A minibinder for a pyridoxal-phosphate dependent enzyme

The target is a pyridoxal-phosphate dependent enzyme from an Anaerolineae bacterium. The site lies in the C-terminal half of the chain shown and draws on helices, strands and loops.

Target sequence: MPSATSNHLPGLRCQTCGTQYDIDAPIWACRCGGLLDAEVAPIFPVDSLAVRPATLWRYREALPLHPGTRPVSLGESMTPLLAVNAGDFKIYLKIDHLLPTGSFKDRGAAILLTKMRELGVTSAVEDSSGNAGAAIAAYAAAAGVSASIYVPASAPPAKMAQIRLFGARLVAVEGSRENTTAAAQAEAQQSYYASHVRNPFFLEGTKTAAFEVWEQLGRRVPDWIITPVGHGTMLLGLFNGFRHLVQAGVTGKLPRLIGIQTANCAPLVAAWETNPQSLPQVARNDTIADGIAIARPPRWRQIVAAVRESKGYIAAVDDTAIWNAFNRWSRRGIAVEPTAASGLAFLDQWNTGGGPRAGATVVVMLTGSALKTPVKILNRT

Starting binder, 65 residues: SIEAVLEIIEVIARLWAQDSEELARQARAGDPDARAEMADTAEYYGDLLKYYGWRLEKAIRRALQ

In silico complex, binder last:
Amino acid sequence: MPSATSNHLPGLRCQTCGTQYDIDAPIWACRCGGLLDAEVAPIFPVDSLAVRPATLWRYREALPLHPGTRPVSLGESMTPLLAVNAGDFKIYLKIDHLLPTGSFKDRGAAILLTKMRELGVTSAVEDSSGNAGAAIAAYAAAAGVSASIYVPASAPPAKMAQIRLFGARLVAVEGSRENTTAAAQAEAQQSYYASHVRNPFFLEGTKTAAFEVWEQLGRRVPDWIITPVGHGTMLLGLFNGFRHLVQAGVTGKLPRLIGIQTANCAPLVAAWETNPQSLPQVARNDTIADGIAIARPPRWRQIVAAVRESKGYIAAVDDTAIWNAFNRWSRRGIAVEPTAASGLAFLDQWNTGGGPRAGATVVVMLTGSALKTPVKILNRT
Amino acid sequence: SIEAVLEIIEVIARLWAQDSEELARQARAGDPDARAEMADTAEYYGDLLKYYGWRLEKAIRRALQ
Repeated sequence: MPSATSNHLPGLRCQTCGTQYDIDAPIWACRCGGLLDAEVAPIFPVDSLAVRPATLWRYREALPLHPGTRPVSLGESMTPLLAVNAGDFKIYLKIDHLLPTGSFKDRGAAILLTKMRELGVTSAVEDSSGNAGAAIAAYAAAAGVSASIYVPASAPPAKMAQIRLFGARLVAVEGSRENTTAAAQAEAQQSYYASHVRNPFFLEGTKTAAFEVWEQLGRRVPDWIITPVGHGTMLLGLFNGFRHLVQAGVTGKLPRLIGIQTANCAPLVAAWETNPQSLPQVARNDTIADGIAIARPPRWRQIVAAVRESKGYIAAVDDTAIWNAFNRWSRRGIAVEPTAASGLAFLDQWNTGGGPRAGATVVVMLTGSALKTPVKILNRT
Repeated sequence: SIEAVLEIIEVIARLWAQDSEELARQARAGDPDARAEMADTAEYYGDLLKYYGWRLEKAIRRALQ
């Protein structure tokens, strides 16, 4: 008997035209050019969790990997969920900046590189000068995969230090960020595109954050999750993960997702507020939250849809608010990079009014470590 | 701008009224979940109006500087 959960699973599905492909096909895009998502059976190992190590691999039945596959692992642990005092509601900080390279991107890289090893892929391309490039470089090194990381020629040297450290081939591209992406995509035709943006297996890694939050809250769904949103890989991971739990019959609801952009580059806020047929054109102005300054996120339709389905919204914060939150929370021992501080900046606004009902459970995703941007820290008073 | 935020608030209020009317219809038709969904809907639109009310206050304060 076919069912919606087993009829095409596991597989890859185009979000534009609906065409399906084998989960083991070495592709990252539909023939129509559309984005692919991985579709996995809604299996979740509720009864096995108590005896498993506290790593994202405890959820392996929910991942699009062969049962016998050996993880590409850097010893990543389940990250802490830290309770903090904040007014009339229960606030928890998800400490993903403690992952091996200092950001949540390690979740995506771990699953993507493990899948690449299953596929026999030995070389790969990524276009990111930031946390995704660092994560892909690290996990490629652990997997024995040759990685070429494409970055804008203008990228600050400090951001590229981890990429070089892990031995990836760094390719500097002149001009716009779009030139960097185009160059990476051209090289990927001769290799494999390990894109944190376009490769569906990256999202299969970031969804493990949802499983961890659910488990750490005592097998409950929080009322709200606040997360920075640039390309949407954490937000969509959270949505896909909680939706997996609903489809598996483990829970009956989704958390309300709030995506946070910088006011200096907020196309998703514009799309959320105006419900347009195409992504609004916005300026990409300088911001200290450069990791979310994404003017044209390819998955924008999926992001807006996920936010609407979860009954959340998308908001923006300015650099002053981000910097104030960075300073205030660092004085409480919470040292995240300015991009990650955007979620805390939004939370701080809730503490001055306009927040949810008393007693609401709120999770803030802390996506990257302050230690990845030491020059930026030293240059600010 | 103040005008842009006011337009969003008006849309939210209209959507809330439409959703409430539909859920009330479902409840009168015997849908066992409609009352719980009405409560959840009121919380959602209430939270949206809190946020955009905060946005409006900030826009007004900026205009008065």

The site combines aromatic side chains (W224, W272, Y313, F346), positive charges (R256, R308, K311, R357), the acidic E273 and a glycine-rich loop at G353 to G355. The binder meets it mainly through its second helix. All structures here are computed, and every outcome is a prediction drawn from them, not a measurement. Each variant is made from the best design so far, initially the starting binder, and compared with it.

Q: What is the predicted verdict on L48->Y, in the binder's second helix?

A: Strongly unfavourable; predicted binding falls a long way. L48 rests against the target's Y313. Tyrosine keeps that contact, reaches W272 and G312, and hydrogen bonds to the G312 backbone. The binder's D47 gains a salt bridge to target R256, but its E37 and D40 lose theirs to K311, and D40 its bridge to R256. The larger ring may shift the helix at the expense of these charge pairs.

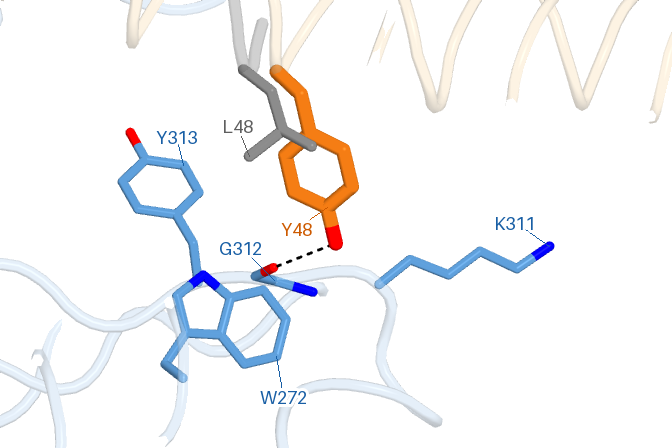
L48->Y, with the old side chain in gray, the new one in orange and target residues W272, K311, G312 and Y313 in blue. These views use one predicted model apiece and draw its polar contacts as dashes; the text follows the consensus of the predictions, so the two can differ.

Q: Does I8->L, in the first helix, outperform the best design so far?

A: No, the two are predicted to bind alike. Either side chain lies against the target's E273, suggesting that this contact tolerates a change in branching. The binder's E43 stops packing against target R357, at no evident cost. I8 stays.

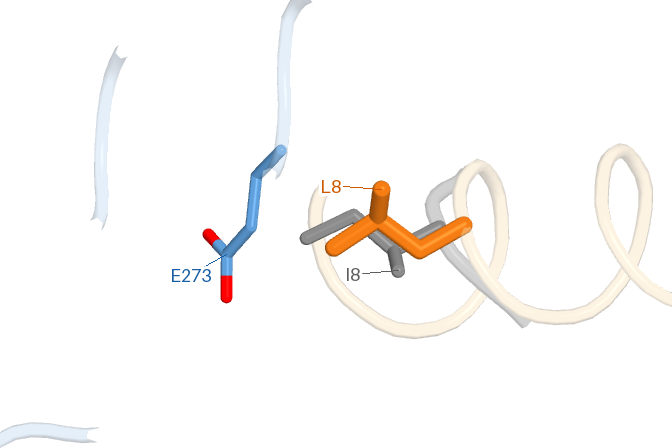
I8->L beside the target's E273.

Q: After D40->Q + R55->H, both in the second helix, is the binder expected to attach better?

A: No, it is expected to attach far less well. D40 forms salt bridges with the target's R256 and K311 and a backbone hydrogen bond with R256, while R55 pairs with the target's E273. The variant cannot be placed reliably, so its contacts are unknown. Both mutations remove a paired charge, and this result cannot divide the blame.

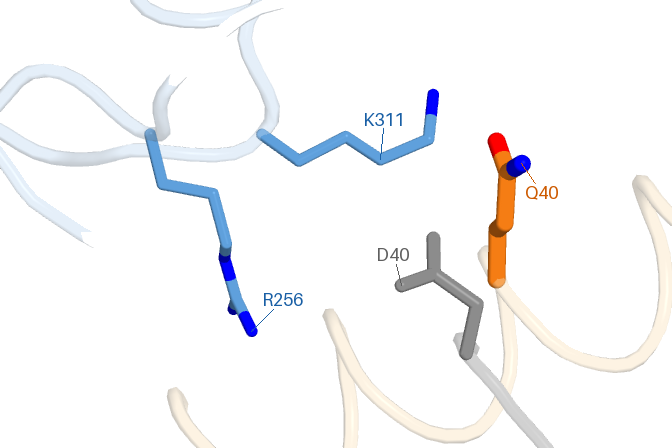
D40->Q with target residues R256 and K311.

Q: Is R55->H on its own expected to keep, gain or lose binding?

A: It is likely to lose a great deal. The salt bridge to the target's E273 disappears, and histidine finds no lasting partner. The binder's E43 also loses its packing against target R357, but I8->L tolerates that. The likelier cause is that histidine, shorter and mostly neutral, cannot replace arginine opposite a carboxylate.

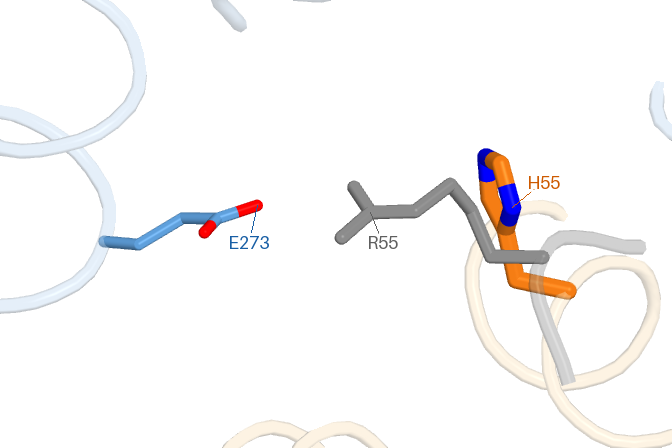
R55->H and the target's E273.

Q: Is binding preserved with Y44->E + R55->G, both in the second helix?

A: No, predicted binding is greatly reduced, and no dependable pose emerges. Y44 lies against the target's K311 and G312 and hydrogen bonds to the G312 backbone; glutamate offers neither its ring nor its donor. Glycine at 55 cannot pair with target E273 and tends to weaken helices. Either mutation could contribute.

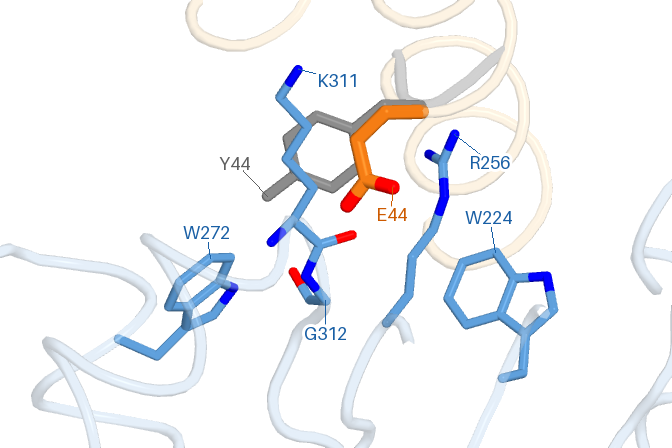
Y44->E, laid onto the earlier design's pose, with target residues W224, R256, W272, K311 and G312.

Q: Does E43->M + Y44->N make the binder bind better?

A: No, it is predicted to bind far worse. E43, next to Y44 in the second helix, forms salt bridges with the target's R256 and R357. Methionine has no charge to offer them, and asparagine lacks tyrosine's reach and flat surface. Both are plausible causes, but the new pose is too uncertain to show contacts.

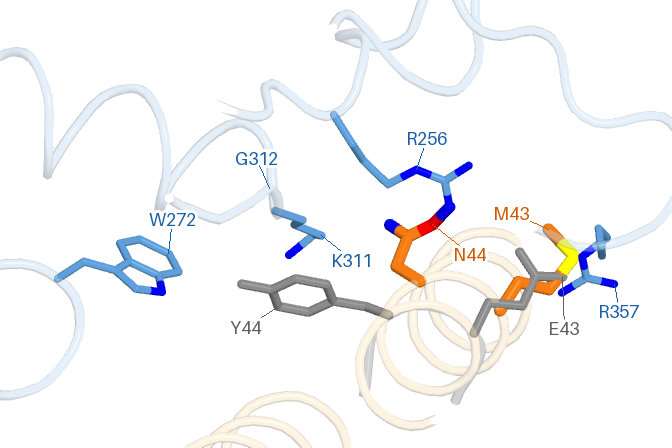
E43->M + Y44->N among target residues R256, W272, K311, G312 and R357.

Q: What verdict does Y44->F receive?

A: Unfavourable; predicted binding goes down. Phenylalanine still touches the target's K311 and G312 and adds W272, but without a hydroxyl it loses the hydrogen bond to the G312 backbone. This suggests that a ring alone is not enough here and that the polar contact matters too.

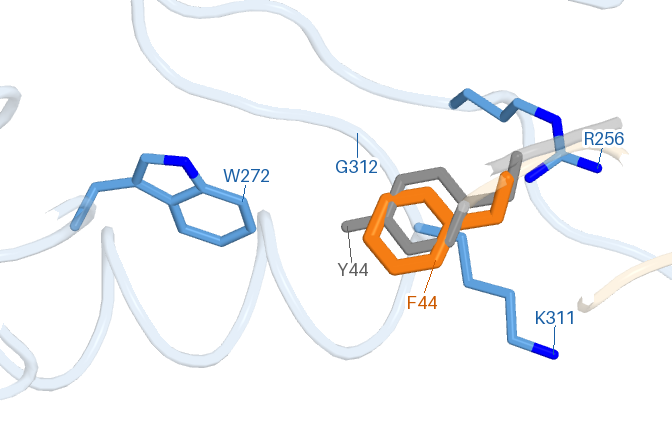
Y44->F with target residues R256, W272, K311 and G312.

Q: Does L48->R outperform the best design so far?

A: No, it is predicted to underperform by a wide margin. The leucine against the target's Y313 becomes a long, charged side chain, and the variant has no trustworthy pose. Since tyrosine also fares badly here, the position seems to suit a compact, nonpolar residue.

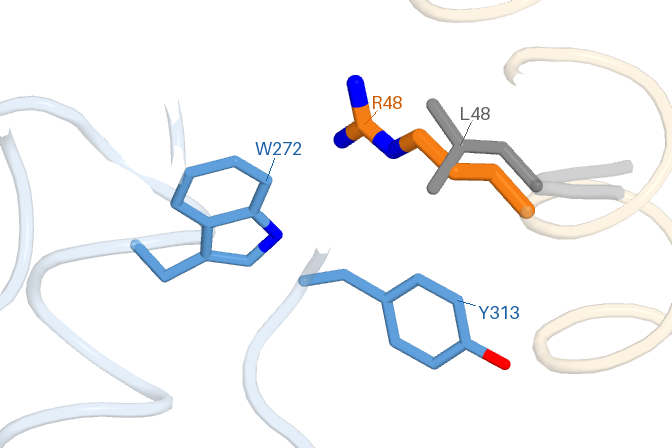
L48->R near the target's W272 and Y313.

Q: With T41->Y + Y52->A, both in the second helix, does the binder attach better than before?

A: No, its modelled attachment is much weaker. T41 only grazes the target's K311, whereas Y41 packs against it. Y52 both touches and hydrogen bonds to the target's E273, whereas A52 makes no consistent contact. The binder's D40 also loses its salt bridges to R256 and K311, and its E43 no longer packs against R357. The missing tyrosine at 52, new bulk beside D40, or both could be responsible.

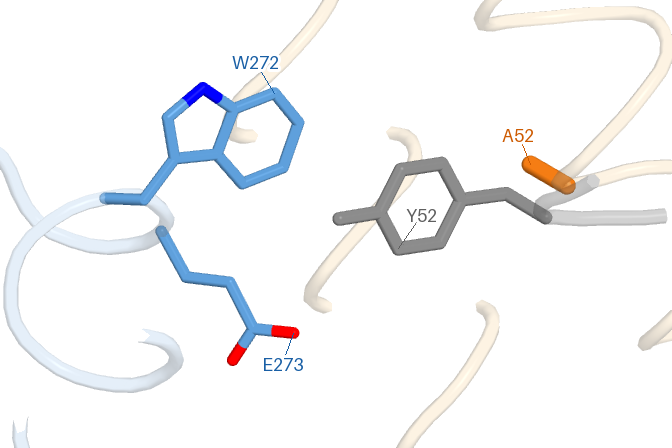
Y52->A with the target's W272 and E273.

Q: Should Y52->I + R55->F keep, gain or lose binding?

A: A large loss is predicted. The original residues hold the target's E273 through a hydrogen bond and a salt bridge, and the variant's position on the target is unresolved. Neither nonpolar replacement can supply those bonds, which probably leaves the carboxylate poorly matched.

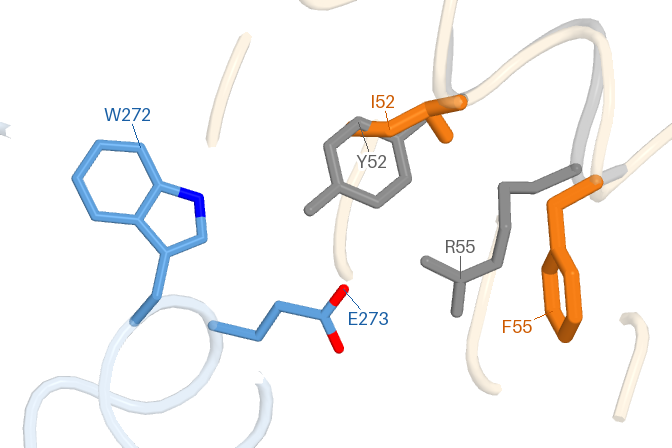
Y52->I + R55->F, laid onto the earlier design's pose, with the target's W272 and E273.

Q: Is binding preserved in the Y44->W variant?

A: It is predicted to be preserved and improved. Tyrosine packs against the target's K311 and G312; tryptophan packs against W272, R308 and K311 and hydrogen bonds to the backbone of both K311 and G312. The indole appears to combine a broader surface with the donor that phenylalanine lacks. W44 is carried forward.

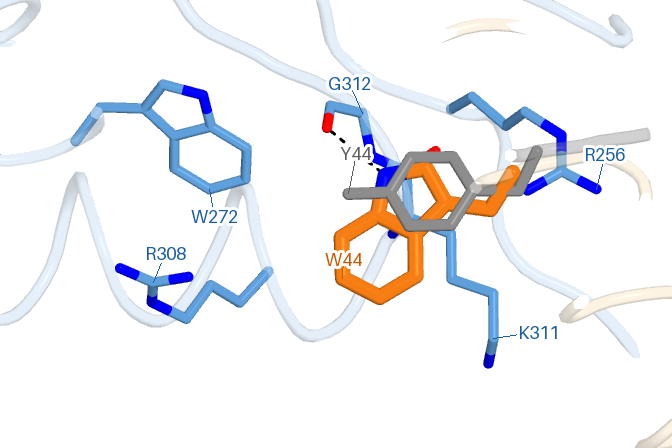
Y44->W among target residues R256, W272, R308, K311 and G312.

Q: Does A13->I + K50->R outperform the best design so far, which now carries W44?

A: Yes, it is predicted to outperform it. Position 13, in the first helix, has no persistent target contact before or after. At 50, in the second helix, lysine's hydrogen bond to the target's G355 backbone gives way to arginine lying against G354. The binder's W54, a turn along, gains hydrogen bonds to target T352 and contact with G354, while its E43 loses packing against R256. A closer fit to the glycine-rich loop may explain the gain, though neither mutation is tested alone. Both are carried forward.

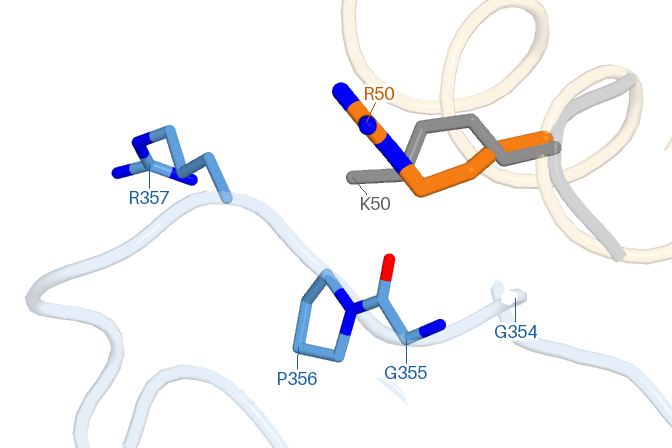
K50->R beside target residues G354, G355, P356 and R357.

Q: What is the verdict on D47->A, in the second helix?

A: Favourable; predicted binding goes up. Both residues sit against the target's W224. The binder's E43 regains packing against target R256, its W44 adds contact with G312, and its R50 moves from G354 to R357. A methyl group probably suits the tryptophan surface better than a carboxylate, which is costly to strip of water, and alanine also favours a helix. A47 is carried forward.

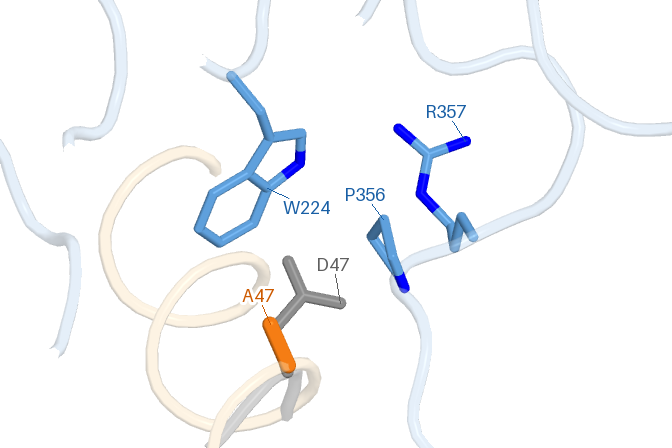
D47->A with target residues W224, P356 and R357.

Q: Does E7->R, in the first helix, outperform the best design so far?

A: No, their predicted binding is about the same. Neither side chain holds a contact with the target, which may be why reversing the charge matters so little. The binder's R50 loses its packing against target R357 with no clear penalty. E7 stays.

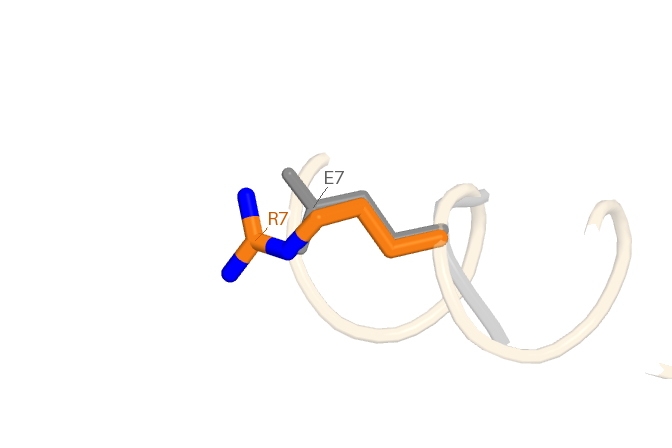
E7->R, with no target residue close enough to be drawn.

The best design overall carries A13->I + Y44->W + D47->A + K50->R. It is predicted to bind far better than the starting binder, and its interface is modelled with confidence.

Final sequence: SIEAVLEIIEVIIRLWAQDSEELARQARAGDPDARAEMADTAEWYGALLRYYGWRLEKAIRRALQ

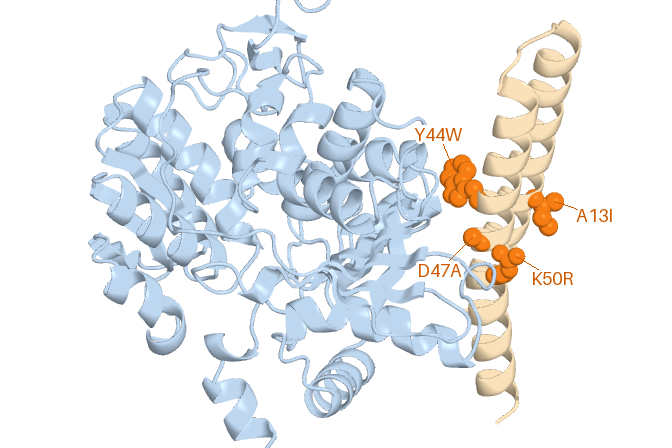
The whole final complex, with the target in pale blue, the binder in pale orange and the side chains that differ from the start as orange spheres.

For this target, the predictions favour a helix with an aromatic and nonpolar centre flanked by paired charges. Binder position 44 does best with a large ring that can donate a hydrogen bond to the target backbone at K311 and G312. Position 47 prefers alanine to aspartate against target W224, and 48 prefers leucine against Y313. The binder's Y51 covers target Y313, A315 and F346, although no variant tests it.

On one flank, the binder's acidic E37, D40 and E43 meet the target's K311, R256 and R357; their value is inferred, since none is mutated alone. On the other, the binder's R55 and Y52 give target E273 a positive charge and a hydrogen bond, with the clearest evidence for R55. The binder's R50 and W54 line the target stretch from T352 to R357, and its position 8 accepts isoleucine or leucine.

The predictions argue against bulk or charge at 48, against giving up the donor-bearing ring at 44, and against taking away the polar partners of target E273. They also caution against new contacts that come at the price of existing salt bridges.